Client: A tyrosine lies on one strand of the site on my target, a DUF5004 domain-containing protein from Flavobacteriales. What suits the surface around it?

The target sequence is: MNIAKHITLASMALLVLGGWMGCKPELQGELGEPFNKLEGMIGVWEMGSFSQTDLQSPLTEVRDLSEVYIDGMVTPLQIILNEDFTYSVSIEKGRNYFGDGGRWSLDDEERPTFLILATENADGMPLDTLQYNLGAVVRPHDNLLDIVYDRPCDGSPVLAYTFSFNRQ

The starting binder, a 66-residue minibinder, is: PTQEEQIQALLQQLKELWERFGERLLQLARDAGGDWENFDRLFDREMEEYIRELRRLNRQIAAVRQ

In silico complex, binder last:
């Protein structure tokens, strides 16, 4: 009776295949998968702090300037990044560095280093293209987003403005 | 004064410059009264003054070290 031998061989082949498949689940990275950075960027981002760093002082000074945007009486600046690659800005207090709205993209969808804002007027006509650093660690899965503007003087960055956002 | 003492005095001046710059910027924000274009113009003016003084102090530090 050769049926038992065929069942045994088929069972071993299934075990080998199952073993190979079982070795990958932890490599799939349920914590902030890198190729999902684009999806992680989508949302309503509300500013929680604003700081300024001196890039040229030997002291490397940092200053909290959150009071420029946040006073407890207004909704802090919000950037809305939509799934269709449009964006908008809601601002009641402080200087608008992001334009009123337009389209957004990343320099690299898997390992972004820049947020790119193609600003538009009310008629949808292109105005400008803004490019901002995304801090050293891009962690939208933790509901955190840093946007950094390196303010130049004579072609060299002097001050870095860090806009730190929380997902709403 | 020693080279080290001269450097420490210059670093203290940099720290005081940074503190004054920040106090002025926060006061401009408090005084803006919703006129954020005027705030931005005054902020840029303060930044230009800060950068000029920062570069002067950095040149003095470099001169002490030569």
């Amino acid at each position: 009776m050769n049926i038992a031998k065929h069942i045994t061989l088929a069972s071993m082949a299934l075990l080998v295949l199952g073993g190979w498949m079982g070795c990958k689940p932890e490599l799939q990275g349920e914590l902030g998968e890198p190729f999902n950075k684009l999806e992680g960027m989508i949302g309503v981002w509300e500013m929680g702090s604003f700081s300024q760093t001196d890039l040229q002082s030997p002291l490397t000074e940092v200053r909290d300037l959150s009071e420029v945007y946040i006073d407890g009486m207004v909704t802090p600046l919000q950037i809305i990044l939509n799934e269709d690659f449009t964006y908008s800005v809601s601002i009641e207090k402080g200087r608008n560095y992001f334009g009123d709205g337009g389209r957004w993209s990343l320099d690299d969808e898997e390992r972004p280093t820049f947020l790119i804002l193609a600003t538009e007027n009310a008629d949808g006509m292109p105005l400008d293209t803004l490019q901002y650093n995304l801090g050293a660690v891009v962690r939208p899965h933790d509901n955190l987003l840093d946007i950094v503007y390196d303010r130049p003087c004579d072609g060299s960055p002097v001050l870095a403005y860090t806009f730190s956002f929380n997902r709403q | 004064p020693t080279q080290e003492e001269q450097i420490q005095a210059l670093l203290q001046q940099l720290k005081e410059l940074w503190e004054r710059f920040g106090e002025r910027l926060l006061q401009l924000a408090r005084d803006a009264g919703g006129d954020w274009e005027n705030f931005d113009r005054l902020f840029d003016r303060e930044m230009e003054e800060y950068i000029r003084e920062l570069r002067r102090l950095n040149r003095q530090i470099a001169a002490v070290r030569q």

Consultant: Every structure and outcome here is computed, and none is measured. The binder meets the site with two helices. Each trial changes the best binder so far, the template, and is compared with it.

Client: What happens with Phe43 to Trp, on helix 2?

Consultant: Predicted binding is greatly improved, and this becomes the template. Phe43 rests against the target's Tyr161. Trp keeps that contact, reaches the target's Phe50, Val68 and Arg95, and hydrogen bonds to its Tyr97. The larger ring probably fills this partly aromatic patch better while supplying a hydrogen bond donor that Phe lacks.

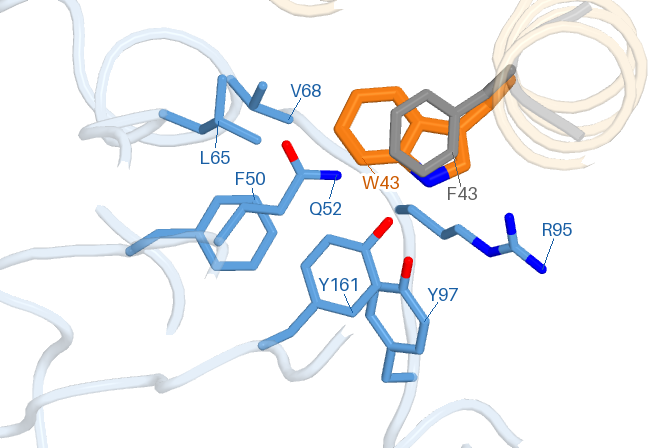
Phe43 to Trp, with the old side chain gray, the new one orange, and target residues including Phe50, Tyr97 and Tyr161 blue. Each close-up shows one of several predicted models, with close polar atoms joined by dashes; the text follows the consensus of the predictions, so the two can differ.

Client: And Ile51 to Val, further along that helix?

Consultant: Predicted binding is essentially unchanged, so Ile stays. The shorter Val loses the target's Leu159 but still meets its Cys153 and Val158, which appears sufficient.

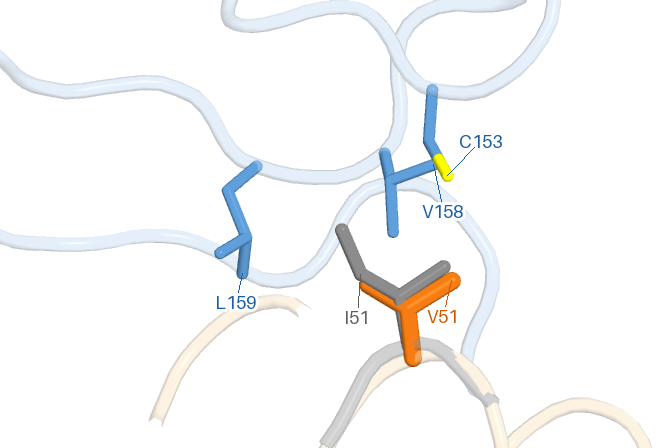
Ile51 to Val, with target Cys153, Val158 and Leu159.

Client: What about Arg30 to Glu, on helix 1?

Consultant: Predicted affinity falls sharply, and the change is dropped. Arg30 forms a salt bridge with the target's Glu67, whereas Glu finds no lasting partner. The binder's Ala29 and Trp43 also lose the target's Val68. Repulsion between the two glutamates is a plausible cause.

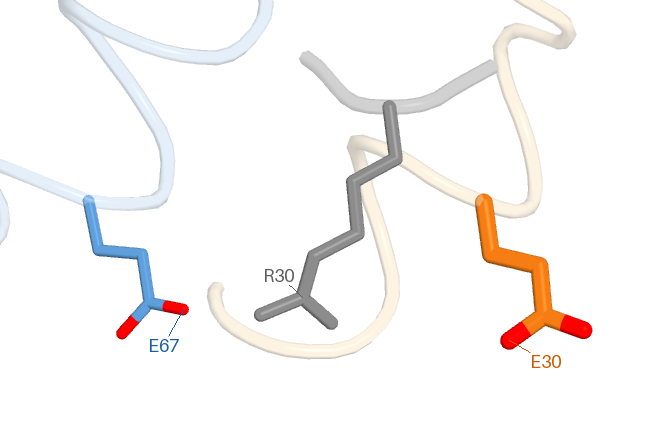
Arg30 to Glu, with target Glu67.

Client: How do Leu14 to Ile and Leu54 to Glu, one on each helix, fare together?

Consultant: The predicted effect is positive, and both enter the template. Position 14 touches the target's Pro58 either way. Leu54 lies against the target's Ser57, while Glu hydrogen bonds to that residue's backbone, despite sitting near the target's acidic Asp54 and Glu61. A polar group may suit this loop, but the trial cannot assign credit to either change.

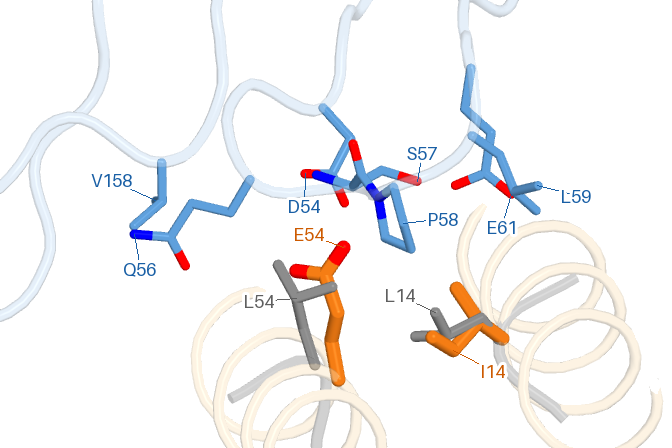
Leu14 to Ile and Leu54 to Glu, with target Asp54, Ser57, Pro58 and Glu61.

Client: What does Gly22 to Arg do on helix 1?

Consultant: It greatly reduces predicted binding, so Gly remains. Gly22 only grazes the target's Arg63. Arg gains a hydrogen bond to the backbone of the target's Asp64, but the binder's Trp18 loses contact with target Asp54 and Val62, along with its backbone hydrogen bond to Arg63. The added bulk may disturb how the helix sits against this loop.

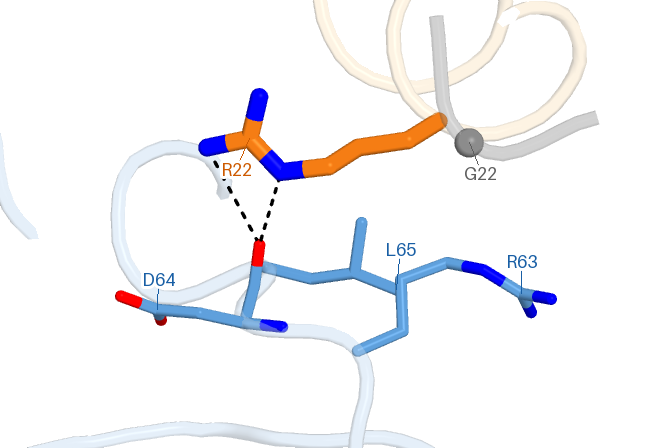
Gly22 to Arg, with target Arg63, Asp64 and Leu65.

Client: And Leu11 to Trp, earlier in that helix?

Consultant: The predicted effect is negative, and Leu is kept. Leu11 contacts the target's Pro58 and Leu59, but Trp holds only Leu59. The binder's Ile14 also loses Pro58, and its Trp18 shifts partners, suggesting that the big ring fits poorly here.

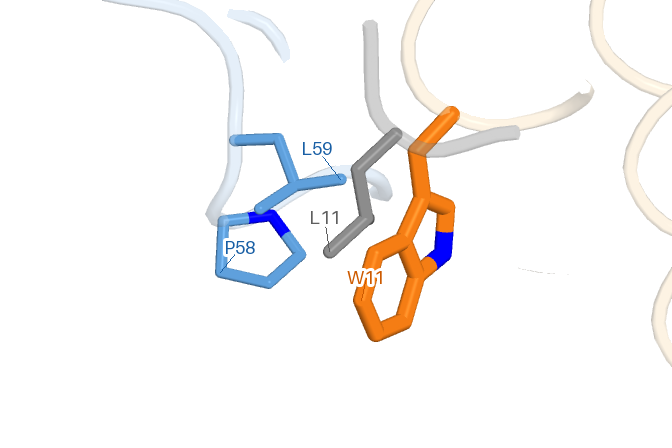
Leu11 to Trp, with target Pro58 and Leu59.

Client: What about Glu54 to Ile with Arg56 to Ala, both on helix 2?

Consultant: Predicted affinity falls a long way, and neither is adopted. Ile leans on the target's Gln56 and Ser57 but cannot make Glu's hydrogen bond to the Ser57 backbone. Binder position 56 has no stable target contact before or after. Losing polarity at 54 could explain the result, though an indirect effect of removing Arg56 remains possible.

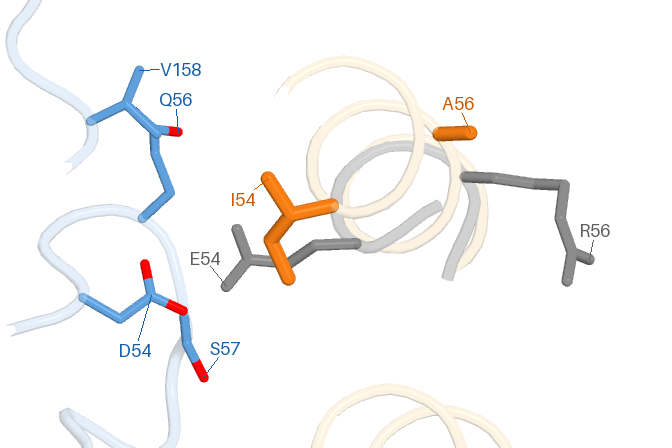
Glu54 to Ile and Arg56 to Ala, with target Asp54, Gln56 and Ser57.

Client: How does Arg30 to Lys compare?

Consultant: Predicted binding is about the same, and Arg stays. Lys retains the positive charge without the salt bridge to the target's Glu67, so that bridge seems dispensable.

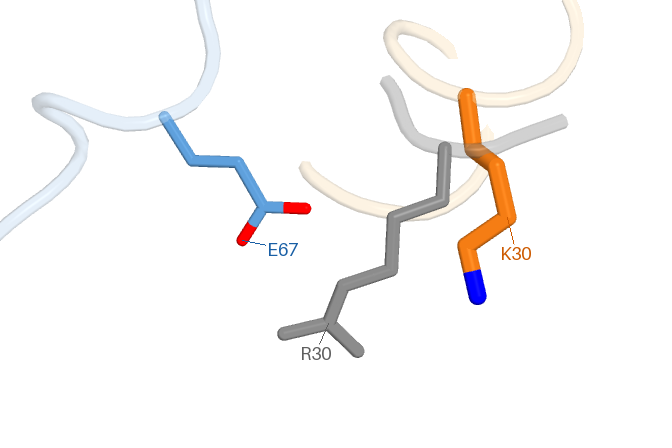
Arg30 to Lys, with target Glu67.

Client: And Phe21 to Met, on helix 1?

Consultant: Predicted binding is reduced, so the template keeps Phe. Its ring sits against the target's Leu159, while Met gives that up and merely brushes target Gln52 and Arg63. A broad, rigid ring probably covers the leucine better than a flexible chain.

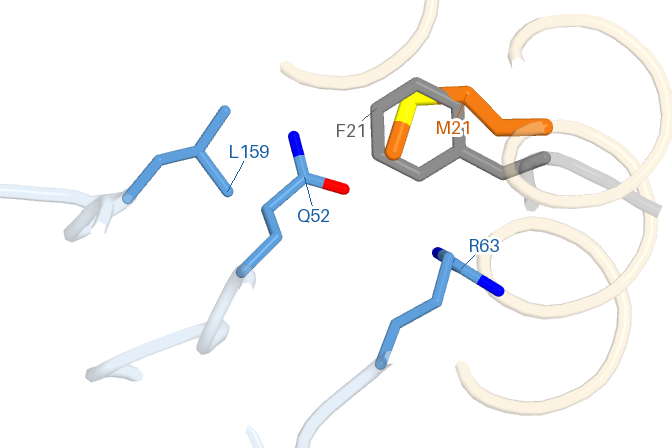
Phe21 to Met, with target Gln52, Arg63 and Leu159.

Client: What comes of Met47 to Glu, on helix 2?

Consultant: Predicted affinity rises, and Glu47 joins the template. Like Met, it lies against the target's Arg151 and Leu159, but it adds a salt bridge to Arg151 and a hydrogen bond to target Tyr161. Its carbon chain seems to preserve the fit while its carboxylate pairs with the polar groups nearby.

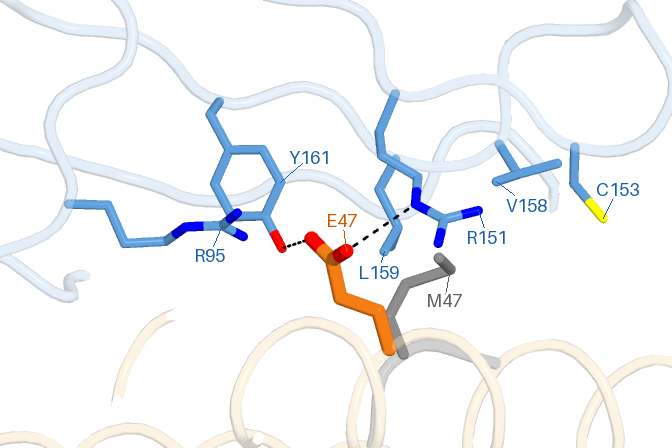
Met47 to Glu, with target Arg151, Leu159 and Tyr161.

Client: What about Leu11 to Val with Leu25 to Met, on helix 1?

Consultant: The predicted effect is neutral, and neither is carried forward. Val11 keeps Leu's contact with the target's Leu59. Position 25 only skims target Gln52 and Leu65, with Met also grazing Tyr161, so these hydrophobic swaps appear to alter little.

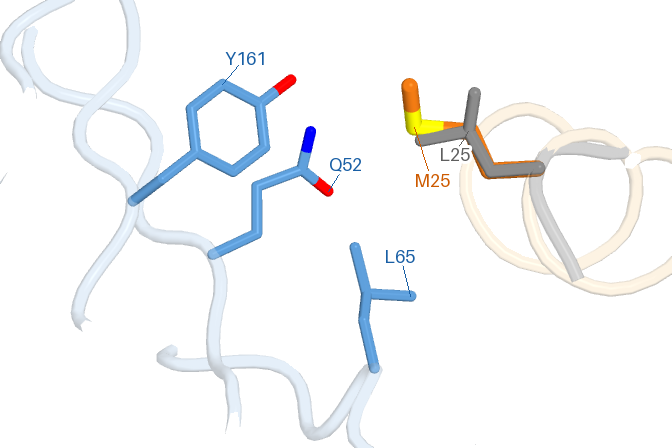
Leu25 to Met, with target Gln52, Leu65 and Tyr161.

Client: How does Ile51 to Val fare on this template?

Consultant: Again predicted binding is unchanged, and Ile stays. Val now gives up the target's Arg151 but retains Cys153 and Val158, just as before.

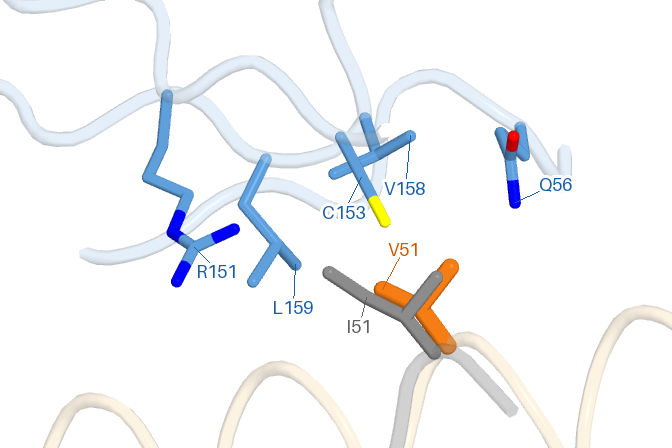
Ile51 to Val, with target Arg151, Cys153 and Val158.

Client: And Glu54 to Asn?

Consultant: Predicted affinity holds about level, leaving Glu in place. Asn loses the hydrogen bond that Glu now makes to the target's Gln56 and touches the area only lightly. It also removes a negative charge beside the target's Asp54, so the effects may cancel.

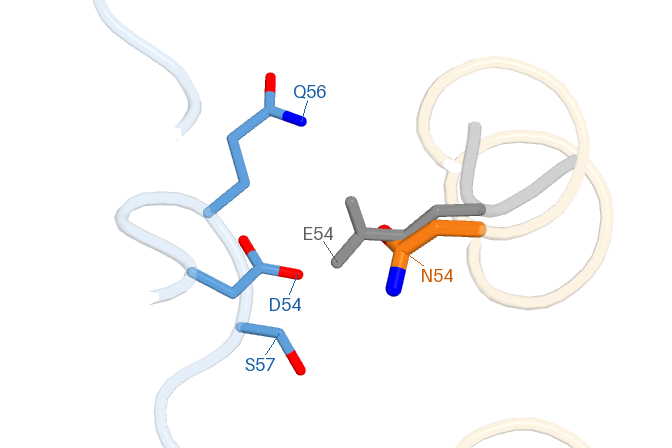
Glu54 to Asn, with target Asp54, Gln56 and Ser57.

Client: What does Glu48 to Asp do on helix 2?

Consultant: It leaves predicted binding much the same and is not kept. Glu48 hardly reaches the target's Arg151, whereas Asp forms a salt bridge with it. The contacts do not explain why that brings no gain.

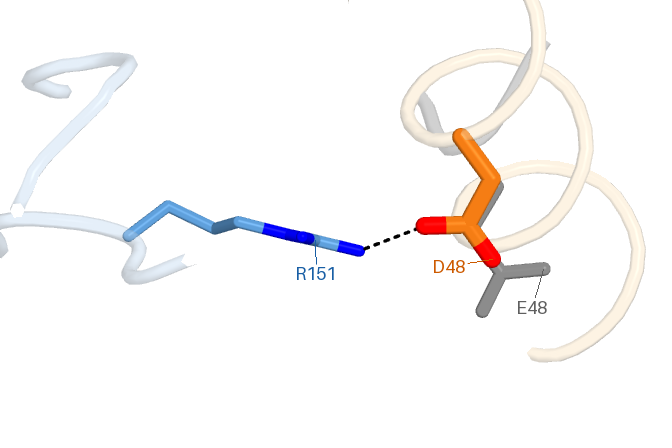
Glu48 to Asp, with target Arg151.

Client: And Arg30 to Phe?

Consultant: The predicted effect is neutral, so Arg remains. Phe loses the salt bridge to the target's Glu67 and makes no persistent contact of its own. With Lys and Phe both tolerated, the setback with Glu probably reflects its negative charge more than the missing bridge.

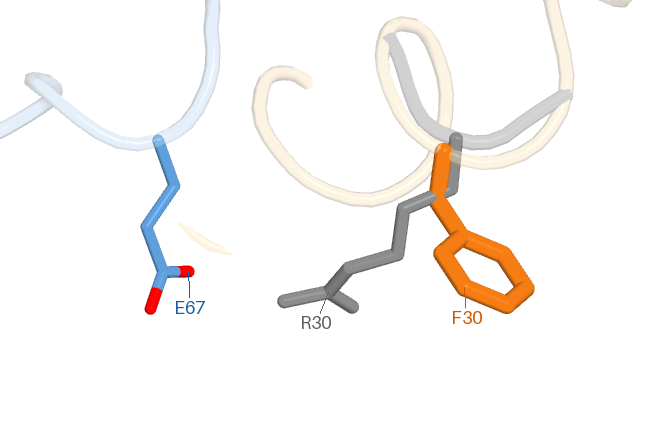
Arg30 to Phe, with target Glu67.

Client: What about Glu54 to Asp?

Consultant: Predicted binding is effectively unchanged, and Glu stays. The shorter acid remains near the target's Asp54 and loses the hydrogen bond to its Gln56. Since Glu, Asn and Asp fare alike, polarity may matter more here than charge or any particular bond.

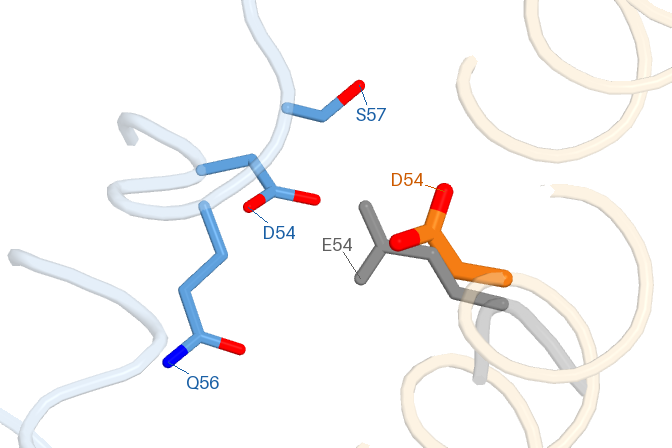
Glu54 to Asp, with target Asp54, Gln56 and Ser57.

Client: How does Ala29 to Glu, on helix 1, turn out?

Consultant: Predicted affinity is about the same, and the template keeps Ala. Both touch the target's Val68. Glu adds a salt bridge to target Lys93 but also approaches target Glu67, so attraction and repulsion may offset each other.

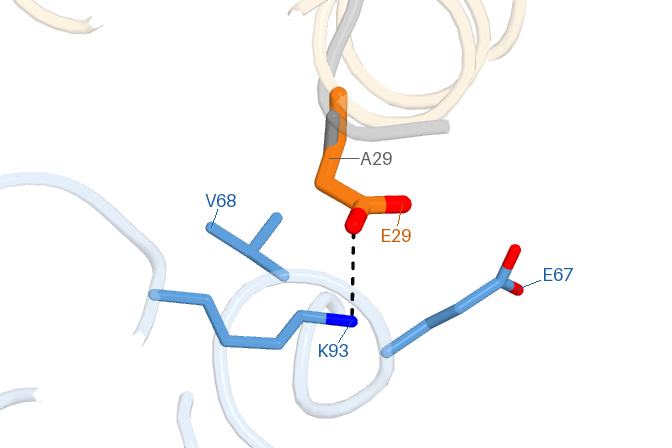
Ala29 to Glu, with target Glu67, Val68 and Lys93.

Client: And Trp36 to Gly with Tyr50 to Leu, on helix 2?

Consultant: The predicted effect is strongly negative, and both are dropped. Gly loses Trp36's contacts with the target's Lys93 and Gly94. Tyr50 hydrogen bonds to target Asp54 and rests against it and Leu159, while Leu just brushes Leu159. Both changes remove aromatic surface, and glycine can also destabilize a helix, but their shares of the loss cannot be separated.

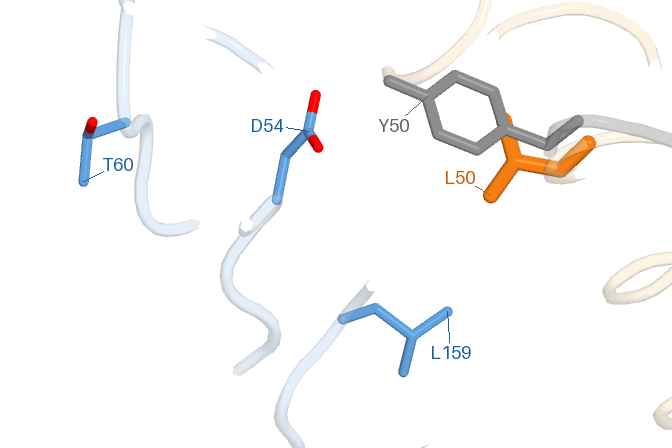
Tyr50 to Leu, with target Asp54, Thr60 and Leu159.

Client: Which design comes out best overall?

Consultant: The template carrying Leu14 to Ile, Phe43 to Trp, Met47 to Glu and Leu54 to Glu. Its predicted binding is greatly improved over the start, and its interface is modelled with confidence.

Its sequence is: PTQEEQIQALLQQIKELWERFGERLLQLARDAGGDWENFDRLWDREEEEYIREERRLNRQIAAVRQ

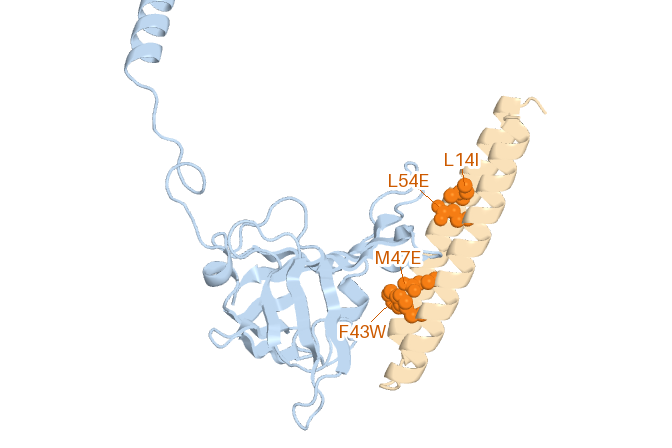
The final complex, with the target pale blue, the binder pale orange, and side chains that differ from the start as orange spheres.

Client: So what does this target want from a binder?

Consultant: The predictions favor Trp at binder position 43, against the target's Phe50, Val68 and Tyr161, and Glu at 47, pairing with its Arg151 and Tyr161. They also favor Phe21 over Met beside target Leu159. From paired changes, they support retaining the binder's Trp36 and Tyr50 and a polar residue at 54. The binder's Trp18 lies extensively against the stretch from target Gln52 to Arg63, though no trial changes it. Ile or Val serves at 51.

They disfavor an acid at binder position 30, facing target Glu67, and bulky replacements such as Arg at 22 or Trp at 11. An extra salt bridge is not enough in itself, since those at 29 and 48 leave predicted binding unchanged.